An antibody at this site has to pair with scattered charges while covering the nonpolar surface between them. The target, a DUF2577 domain-containing protein from Eubacteriales, presents an aspartate on a short helix, strands that mix arginine with valine, threonine and isoleucine, and glutamine-bearing loops. All structures and binding effects here are computed, and none is measured.

Target: MKQLIEVIKQVALAAVREDKPTEIVFGTVVTAQPLTVRLSQKRILGPDYLVVRASCEIQCPGEGCAPRCQCDVYQPGDKLILLRFQGGQRYLIFGKEGTL

Starting antibody Fv: VH: EVQLQQSGPELVQPGASVKISCKTSGYFEFQPRMHWVKQSHGKSLEWIGGINIDTGETSYKQSFKDKATLTVDKSSSTAYMELNSLTSEDSAVYYCATGDLAYWGQGTLVTVSA VL: DILLTQSPAILSVSPGERVSFSCRASQSITEHLHWFQQRINGSPRLLIEYAAQLASGIPSRFSGSGSGTDFTLTINSVESEDIADYYCQQSKNEPWTFGSGTKLEIK

Predicted complex (target, then binder):
Amino acid sequence: MKQLIEVIKQVALAAVREDKPTEIVFGTVVTAQPLTVRLSQKRILGPDYLVVRASCEIQCPGEGCAPRCQCDVYQPGDKLILLRFQGGQRYLIFGKEGTL
Amino acid sequence: EVQLQQSGPELVQPGASVKISCKTSGYFEFQPRMHWVKQSHGKSLEWIGGINIDTGETSYKQSFKDKATLTVDKSSSTAYMELNSLTSEDSAVYYCATGDLAYWGQGTLVTVSA
Amino acid sequence: DILLTQSPAILSVSPGERVSFSCRASQSITEHLHWFQQRINGSPRLLIEYAAQLASGIPSRFSGSGSGTDFTLTINSVESEDIADYYCQQSKNEPWTFGSGTKLEIK
């Protein structure tokens, strides 16, 4: 009975993982132009799979303001924090991994 | 799974225009850019340009800037390519593709008759 | 524009043989080289992306290698269904460009 319960649990967890729920993942910039990112399992993502934020800070509601937000400039080797979309088809680049 | 359905074959006269459609089904949020590719007789493949489905922003190969116009209708998940001022050199199969060319339409044959 | 040179133009092999396709770029494209299969009357089919990454649903007999300017597509044991044209394509710089293709024939 306990052994059957553990098998059922493992099958259920495997089914959830196959749906590729939203999850924080890490990656490394491979090239900056075009932007490409390698995930920890060696998969390279091209631009059609990446979503970038339009601006880091959007605090200028008026016309004529220069953008004061520094959009992230990604360089090869930069470590990124990403959010995987449900289904695993697209990834939001949250930003660069920082240091405390 | 993403599927791309293109409009049917076109037989047109020189000087005319044609508008090819490419409808996306399945995971249409998956494909922020739609690309268009020409395959001429003799099997060469040539990238024409691309359009961002969300913003409508386009890029073109220089030789196609005055030939092709890419547009999108987000509400119907349909991308369009219009070819103008057709000549016999425009006779080809035209493909749409997305997901960094992982998904392709079936192709649209355009024949420009004399 | 980045020129992709594929060689040879035609490969003729027996079933079960190992075959390799060559693609050379006119300048470094890092790993931004992709391989496509096109059967007669079919659409191009992505086989390999980013030089070595097997695309979804592609049999493991296909593999890719290379970086910079020299790239290779390999079919470990050719099957009759592999009769097709094979193209390389680069995505490093716009305009994106394709090689002229290599036709695979089965004896």

Numbering is sequential along each chain. Initially, the heavy-chain CDR-H3 loop meets target D48, while the light chain covers the strands around target T36 and I44.

Trial 1 is heavy-chain Y27L + light-chain E31I. The tyrosine grazes target Q89, and the glutamate forms a salt bridge with target R38. The variant ranks higher and becomes the running best. The leucine makes no lasting contact, the isoleucine brushes target V30 and I44, and heavy-chain F28 now rests against target Q86. The isoleucine may suit its nonpolar neighbours, though neither edit is tested alone.

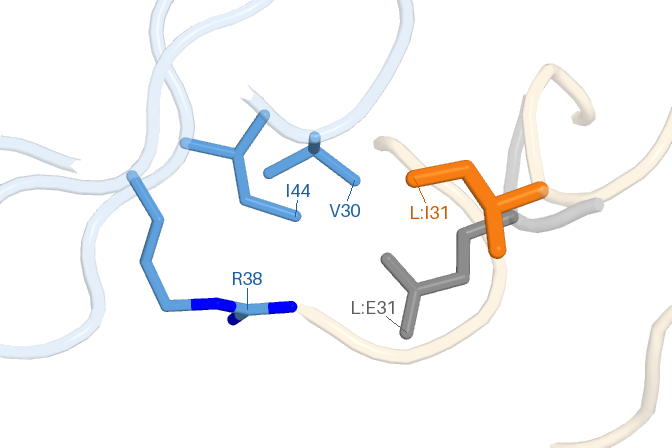
Light-chain E31I is shown near target V30, R38 and I44, with the old side chain gray, the new one orange and the target's residues blue. Only one of the repeated predictions is pictured each time, with dashes for its possible hydrogen bonds; some don't hold up in repeat predictions, and the text doesn't count them.

Trial 2 combines heavy-chain F30L + R33P + D100K with light-chain H32S. In that order, the old residues touch target R90, P47 and D48, G46 and D48, and T31 and P34. The design ranks far lower, with no reliable placement on the target. Losing the arginine's salt bridge to target D48 is one plausible cause.

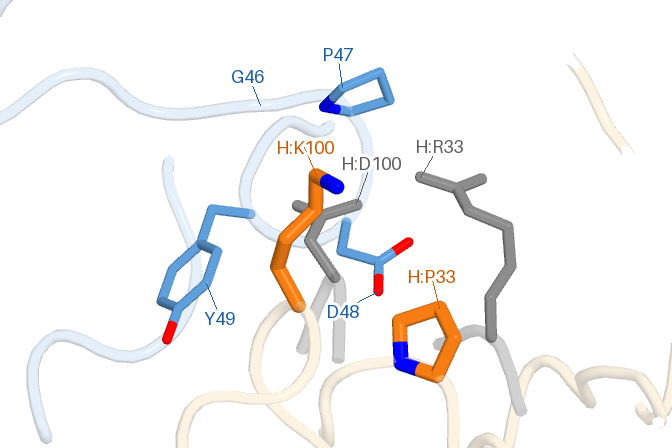
Heavy-chain D100K + R33P appear beside target G46, P47, D48 and Y49.

Trial 3 pairs heavy-chain G99M + light-chain Q53I. The glycine's backbone hydrogen-bonds to target D48, while the glutamine lies against target R43 and I44 and bonds to the latter's backbone. The modelled interface deteriorates sharply. No dependable pose emerges, so contacts cannot show whether one edit or the combination is responsible.

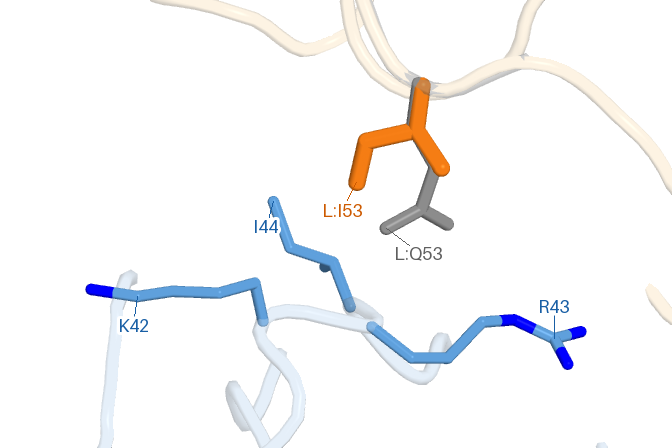
Light-chain Q53I is laid onto the earlier design's pose, near target K42, R43 and I44.

Trial 4 makes heavy-chain F28L + D100E and light-chain Q53N + S91N. The old heavy-chain residues touch target Q86, G87, G46 and D48, and the light-chain pair meet target R43, I44 and, faintly, P34. The ranking is about unchanged, and the edits are dropped. Glutamate reproduces the aspartate's contacts, the other new residues only skim the target, and the backbone bond of heavy-chain G99 moves from target D48 to Y49. The longer acid apparently fits.

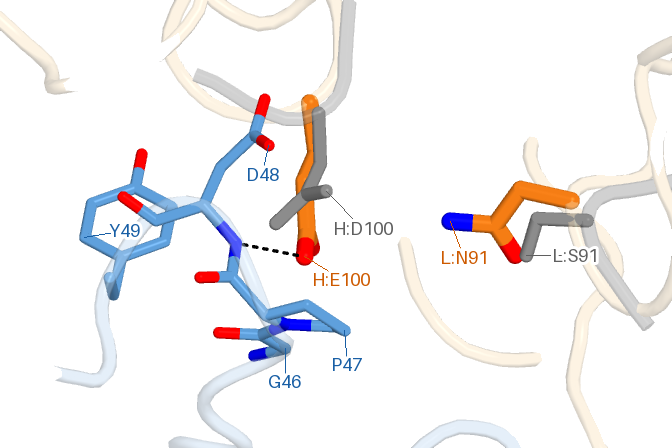
Heavy-chain D100E + light-chain S91N are drawn with target G46 through Y49.

Trial 5 tests heavy-chain D100S + light-chain S91T, where the aspartate contacts target G46 and D48 and the serine grazes target P34. It ranks about level with the running best, which stays. The new serine hydrogen-bonds to target D48 and the threonine remains marginal, while heavy-chain G99 and Y103 lose their bonds to target D48 and Q89. Relief from repulsion between the two acids may offset those losses.

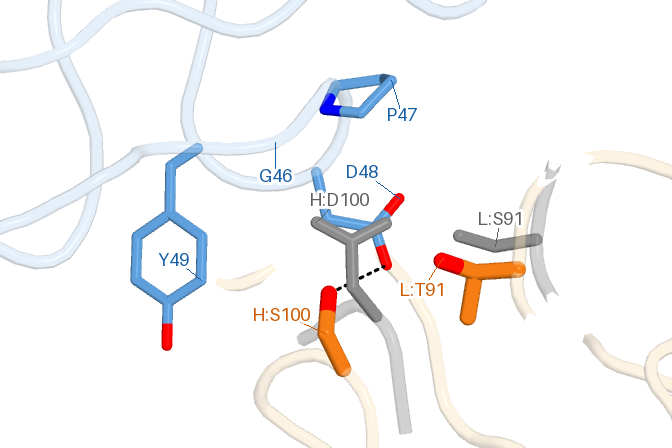
Heavy-chain D100S + light-chain S91T are shown with target G46 through Y49.

Trial 6 introduces heavy-chain E29R + Y103M and light-chain Y50Q + Q53L. Both old heavy-chain residues reach target Q89, the tyrosine by a hydrogen bond, and the light-chain pair cover target T36, R43 and I44. The variant ranks much lower and cannot be placed with confidence. Removing the aromatic ring from the target's strands may contribute.

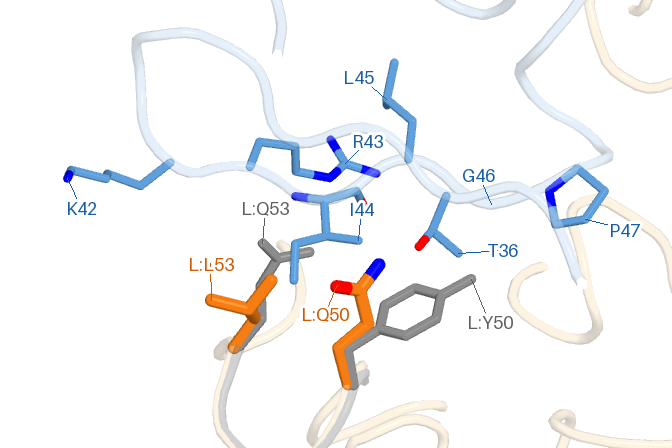
Light-chain Y50Q + Q53L are overlaid on the earlier pose, near target T36, R43 and I44.

Trial 7 joins heavy-chain H35S + D100S to light-chain Y50D + S91W. The histidine and aspartate hydrogen-bond to target D48, the tyrosine covers target T36 and I44, and the serine skims target P34. The modelled interface deteriorates badly, leaving no trustworthy pose. Since heavy-chain D100S is tolerated in trial 5, suspicion falls on the lost histidine, the lost tyrosine or the bulky tryptophan.

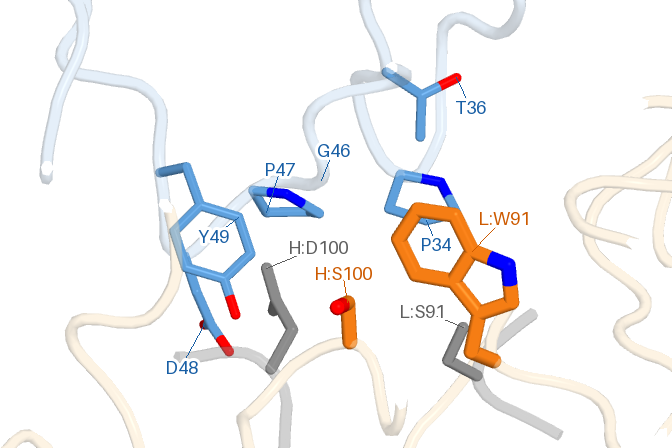
Heavy-chain D100S + light-chain S91W appear with target P34, T36 and D48.

Trial 8 is heavy-chain R33V + light-chain Y50E. The arginine pairs with target D48 and bonds to the backbone of target P47, and the tyrosine rests on target T36 and I44. This design ranks far lower, and its pose is uncertain. Removing a countercharge and putting an acid against a nonpolar side chain could each be costly.

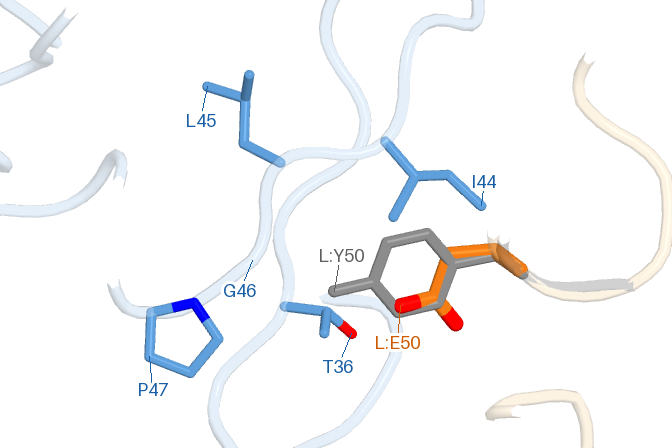
Light-chain Y50E is superimposed on the earlier pose, beside target T36, I44 and G46.

Trial 9 applies heavy-chain F30Y + R33M + G99L and light-chain H32Y. The old heavy-chain residues engage target R90, P47 and D48, while the histidine hydrogen-bonds to target T31 and touches target P34. It ranks far below the running best, with no settled arrangement. Methionine cannot replace the arginine's charge, and the other, larger side chains may add crowding.

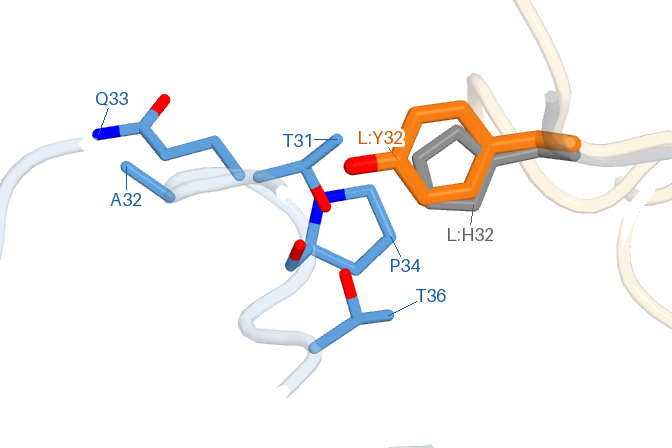
Light-chain H32Y is placed on the earlier pose, near target T31, P34 and T36.

Trial 10 brings heavy-chain R33Y + D54I and light-chain Q53R + K92D. The old heavy-chain pair form salt bridges with target D48 and R90, and the light-chain pair bond to the backbones of target I44 and Q33. The modelled interface deteriorates steeply, with no credible pose. Giving up both salt bridges is a likely contributor.

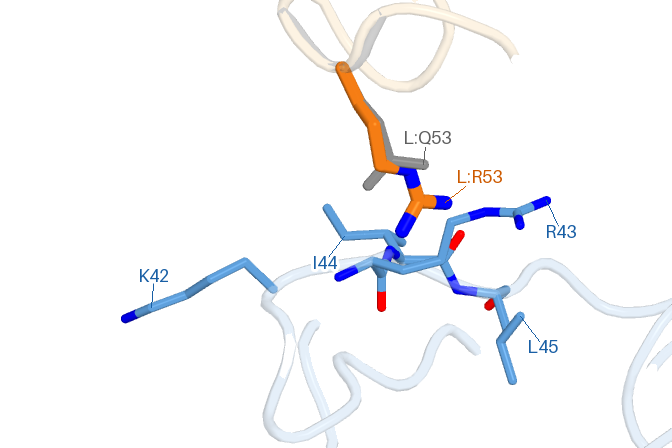
Light-chain Q53R is laid over the earlier pose, alongside target K42 through L45.

Trial 11, still built on the trial 1 design, makes heavy-chain F28N + G99M and light-chain K92Q. The phenylalanine lies against target Q86 and G87, the glycine's backbone bonds to target D48, and the lysine bonds to the backbone of target Q33. The modelled interface improves, and all three edits carry forward. Asparagine bonds to the backbone of target Q86, and glutamine preserves the lysine's bond. Methionine keeps the glycine's bond and adds packing against target D48 and Y49. These gains may outweigh the contacts that heavy-chain Q31, P32 and Y103 lose with target Q89 and R90. Evidently the methionine, also present in trial 3, is not harmful in every setting.

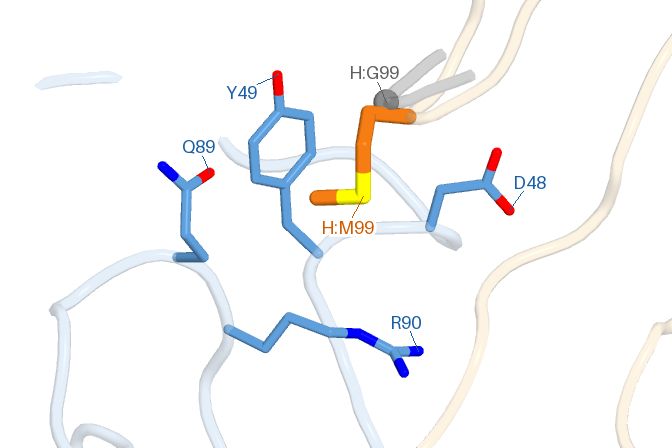
Heavy-chain G99M is shown with target D48, Y49, Q89 and R90.

Trial 12 combines heavy-chain H35K + D100E with light-chain A52E + Q53I. The histidine now only grazes target D48, the aspartate contacts target G46 and D48, the alanine has no stable partner, and the glutamine meets target R43 and I44. The variant ranks higher and takes over as the running best. Light-chain E52 forms a salt bridge with target R38, and light-chain I53 settles against target K42 and I44. Heavy-chain E100 extends its packing to target Y49, which also gains a backbone bond from heavy-chain M99, while the lysine makes no lasting contact. Light-chain I31 gains packing with target V30, and light-chain Y50 loses it with target G46. The new charge pair and broader packing probably share the credit.

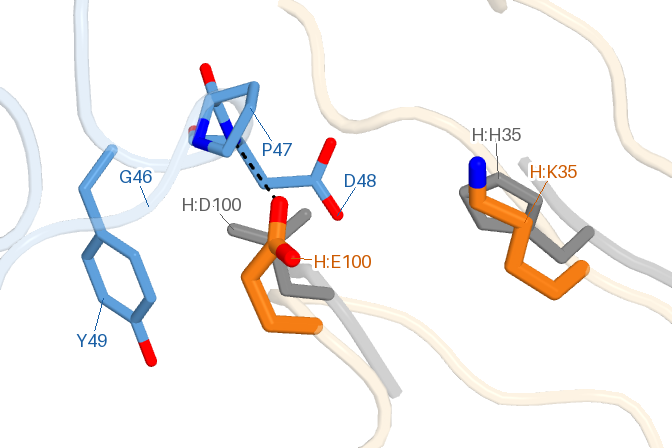
Heavy-chain D100E + H35K appear next to target G46 through Y49.

Trial 13 tests heavy-chain D54E with light-chain I29V + T30E. Of the old residues, only the threonine now reaches the target, lightly, at T31. The ranking hardly moves, and the running best stays. Light-chain E30 brushes target T31 and Q33, and light-chain Q92 loses its bond to target Q33. The edited positions seem too peripheral to matter much here.

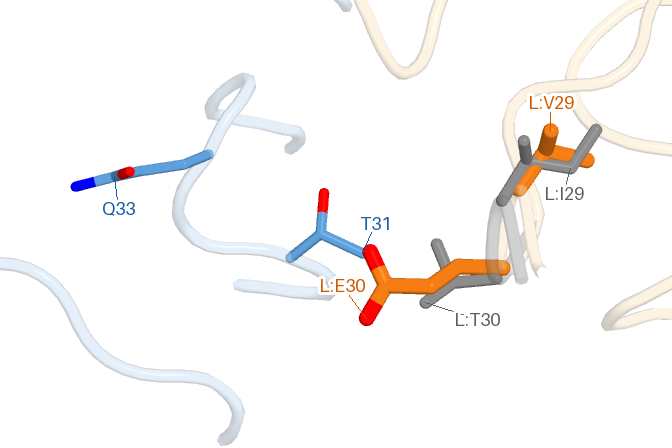
Light-chain T30E + I29V are drawn with target T31 and Q33.

Trial 14 is heavy-chain L27W + F30G with light-chain H32D. The leucine and phenylalanine skim target Q89 and R90 respectively, and the histidine bonds to target T31 and covers it and target P34. The design ranks lower and is set aside. Tryptophan lies against target Q89 and R90 and glycine stays marginal, but aspartate only grazes target P34 and T36, and light-chain I31 loses its packing with target T31. Uncovering that patch likely costs more than the tryptophan adds.

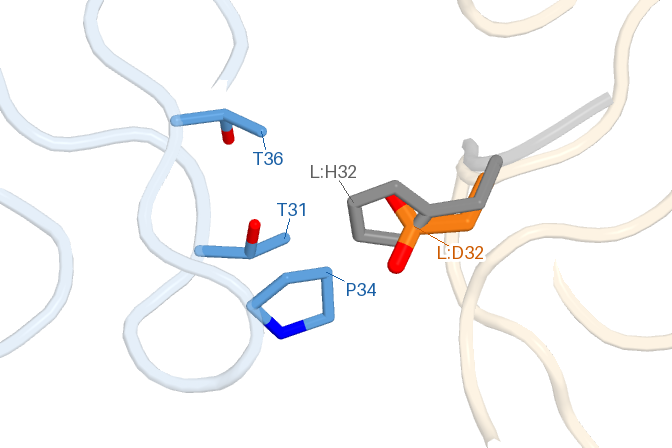
Light-chain H32D is shown beside target T31, P34 and T36.

Trial 15 makes heavy-chain M34I + A102R and light-chain H32L. The methionine has no stable target contact, the alanine grazes target Y49, and the histidine engages target T31 and P34. The variant ranks about the same and is not kept. Leucine retains the packing without the hydrogen bond, arginine bonds to target Y49, and isoleucine stays out of contact. Elsewhere, contacts with target G46 and R43 appear, while others, including the salt bridge to target R38, disappear. Alongside trial 14, this suggests that packing matters more than hydrogen bonding at light-chain position 32.

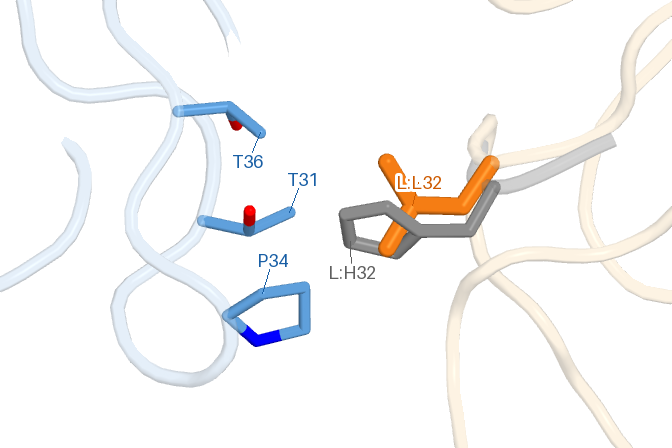
Light-chain H32L is shown beside target T31, P34 and T36.

The overall best is the trial 12 design, carrying the edits of trials 1, 11 and 12. It ranks far higher than the start, and its interface is predicted with moderate confidence.

Final design: VH: EVQLQQSGPELVQPGASVKISCKTSGLNEFQPRMKWVKQSHGKSLEWIGGINIDTGETSYKQSFKDKATLTVDKSSSTAYMELNSLTSEDSAVYYCATMELAYWGQGTLVTVSA VL: DILLTQSPAILSVSPGERVSFSCRASQSITIHLHWFQQRINGSPRLLIEYAEILASGIPSRFSGSGSGTDFTLTINSVESEDIADYYCQQSQNEPWTFGSGTKLEIK

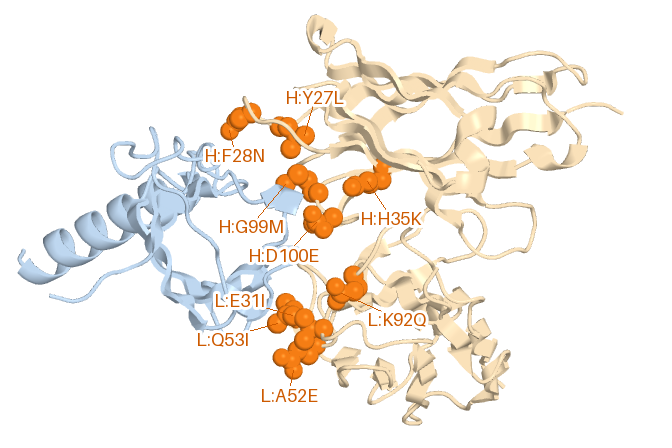
The whole final complex shows the target pale blue, the binder pale orange and the side chains that differ from the start as orange spheres.

The predictions favor a binder that surrounds target D48 and Y49, with a positive charge from heavy-chain R33 and with backbone bonds and long side chains from heavy-chain M99 and E100. The latter is tolerated despite its like charge. On the target's strands and the adjoining loops, they favor nonpolar or aromatic cover: light-chain I31 and H32 over target V30, T31 and P34, and light-chain Y50 and I53 around target I44. Polar partners complete the interface, with light-chain E52 facing target R38, and the amides of heavy-chain N28 and light-chain Q92 reaching the backbones of target Q86 and Q33.

The predictions argue against replacing heavy-chain R33, exchanging light-chain Y50 for an acid or amide, or placing aspartate at light-chain position 32. Every such variant ranks lower, though always in the company of other edits. Context matters too: heavy-chain G99M + light-chain Q53I rank far lower as a pair in trial 3, yet both belong to the best design.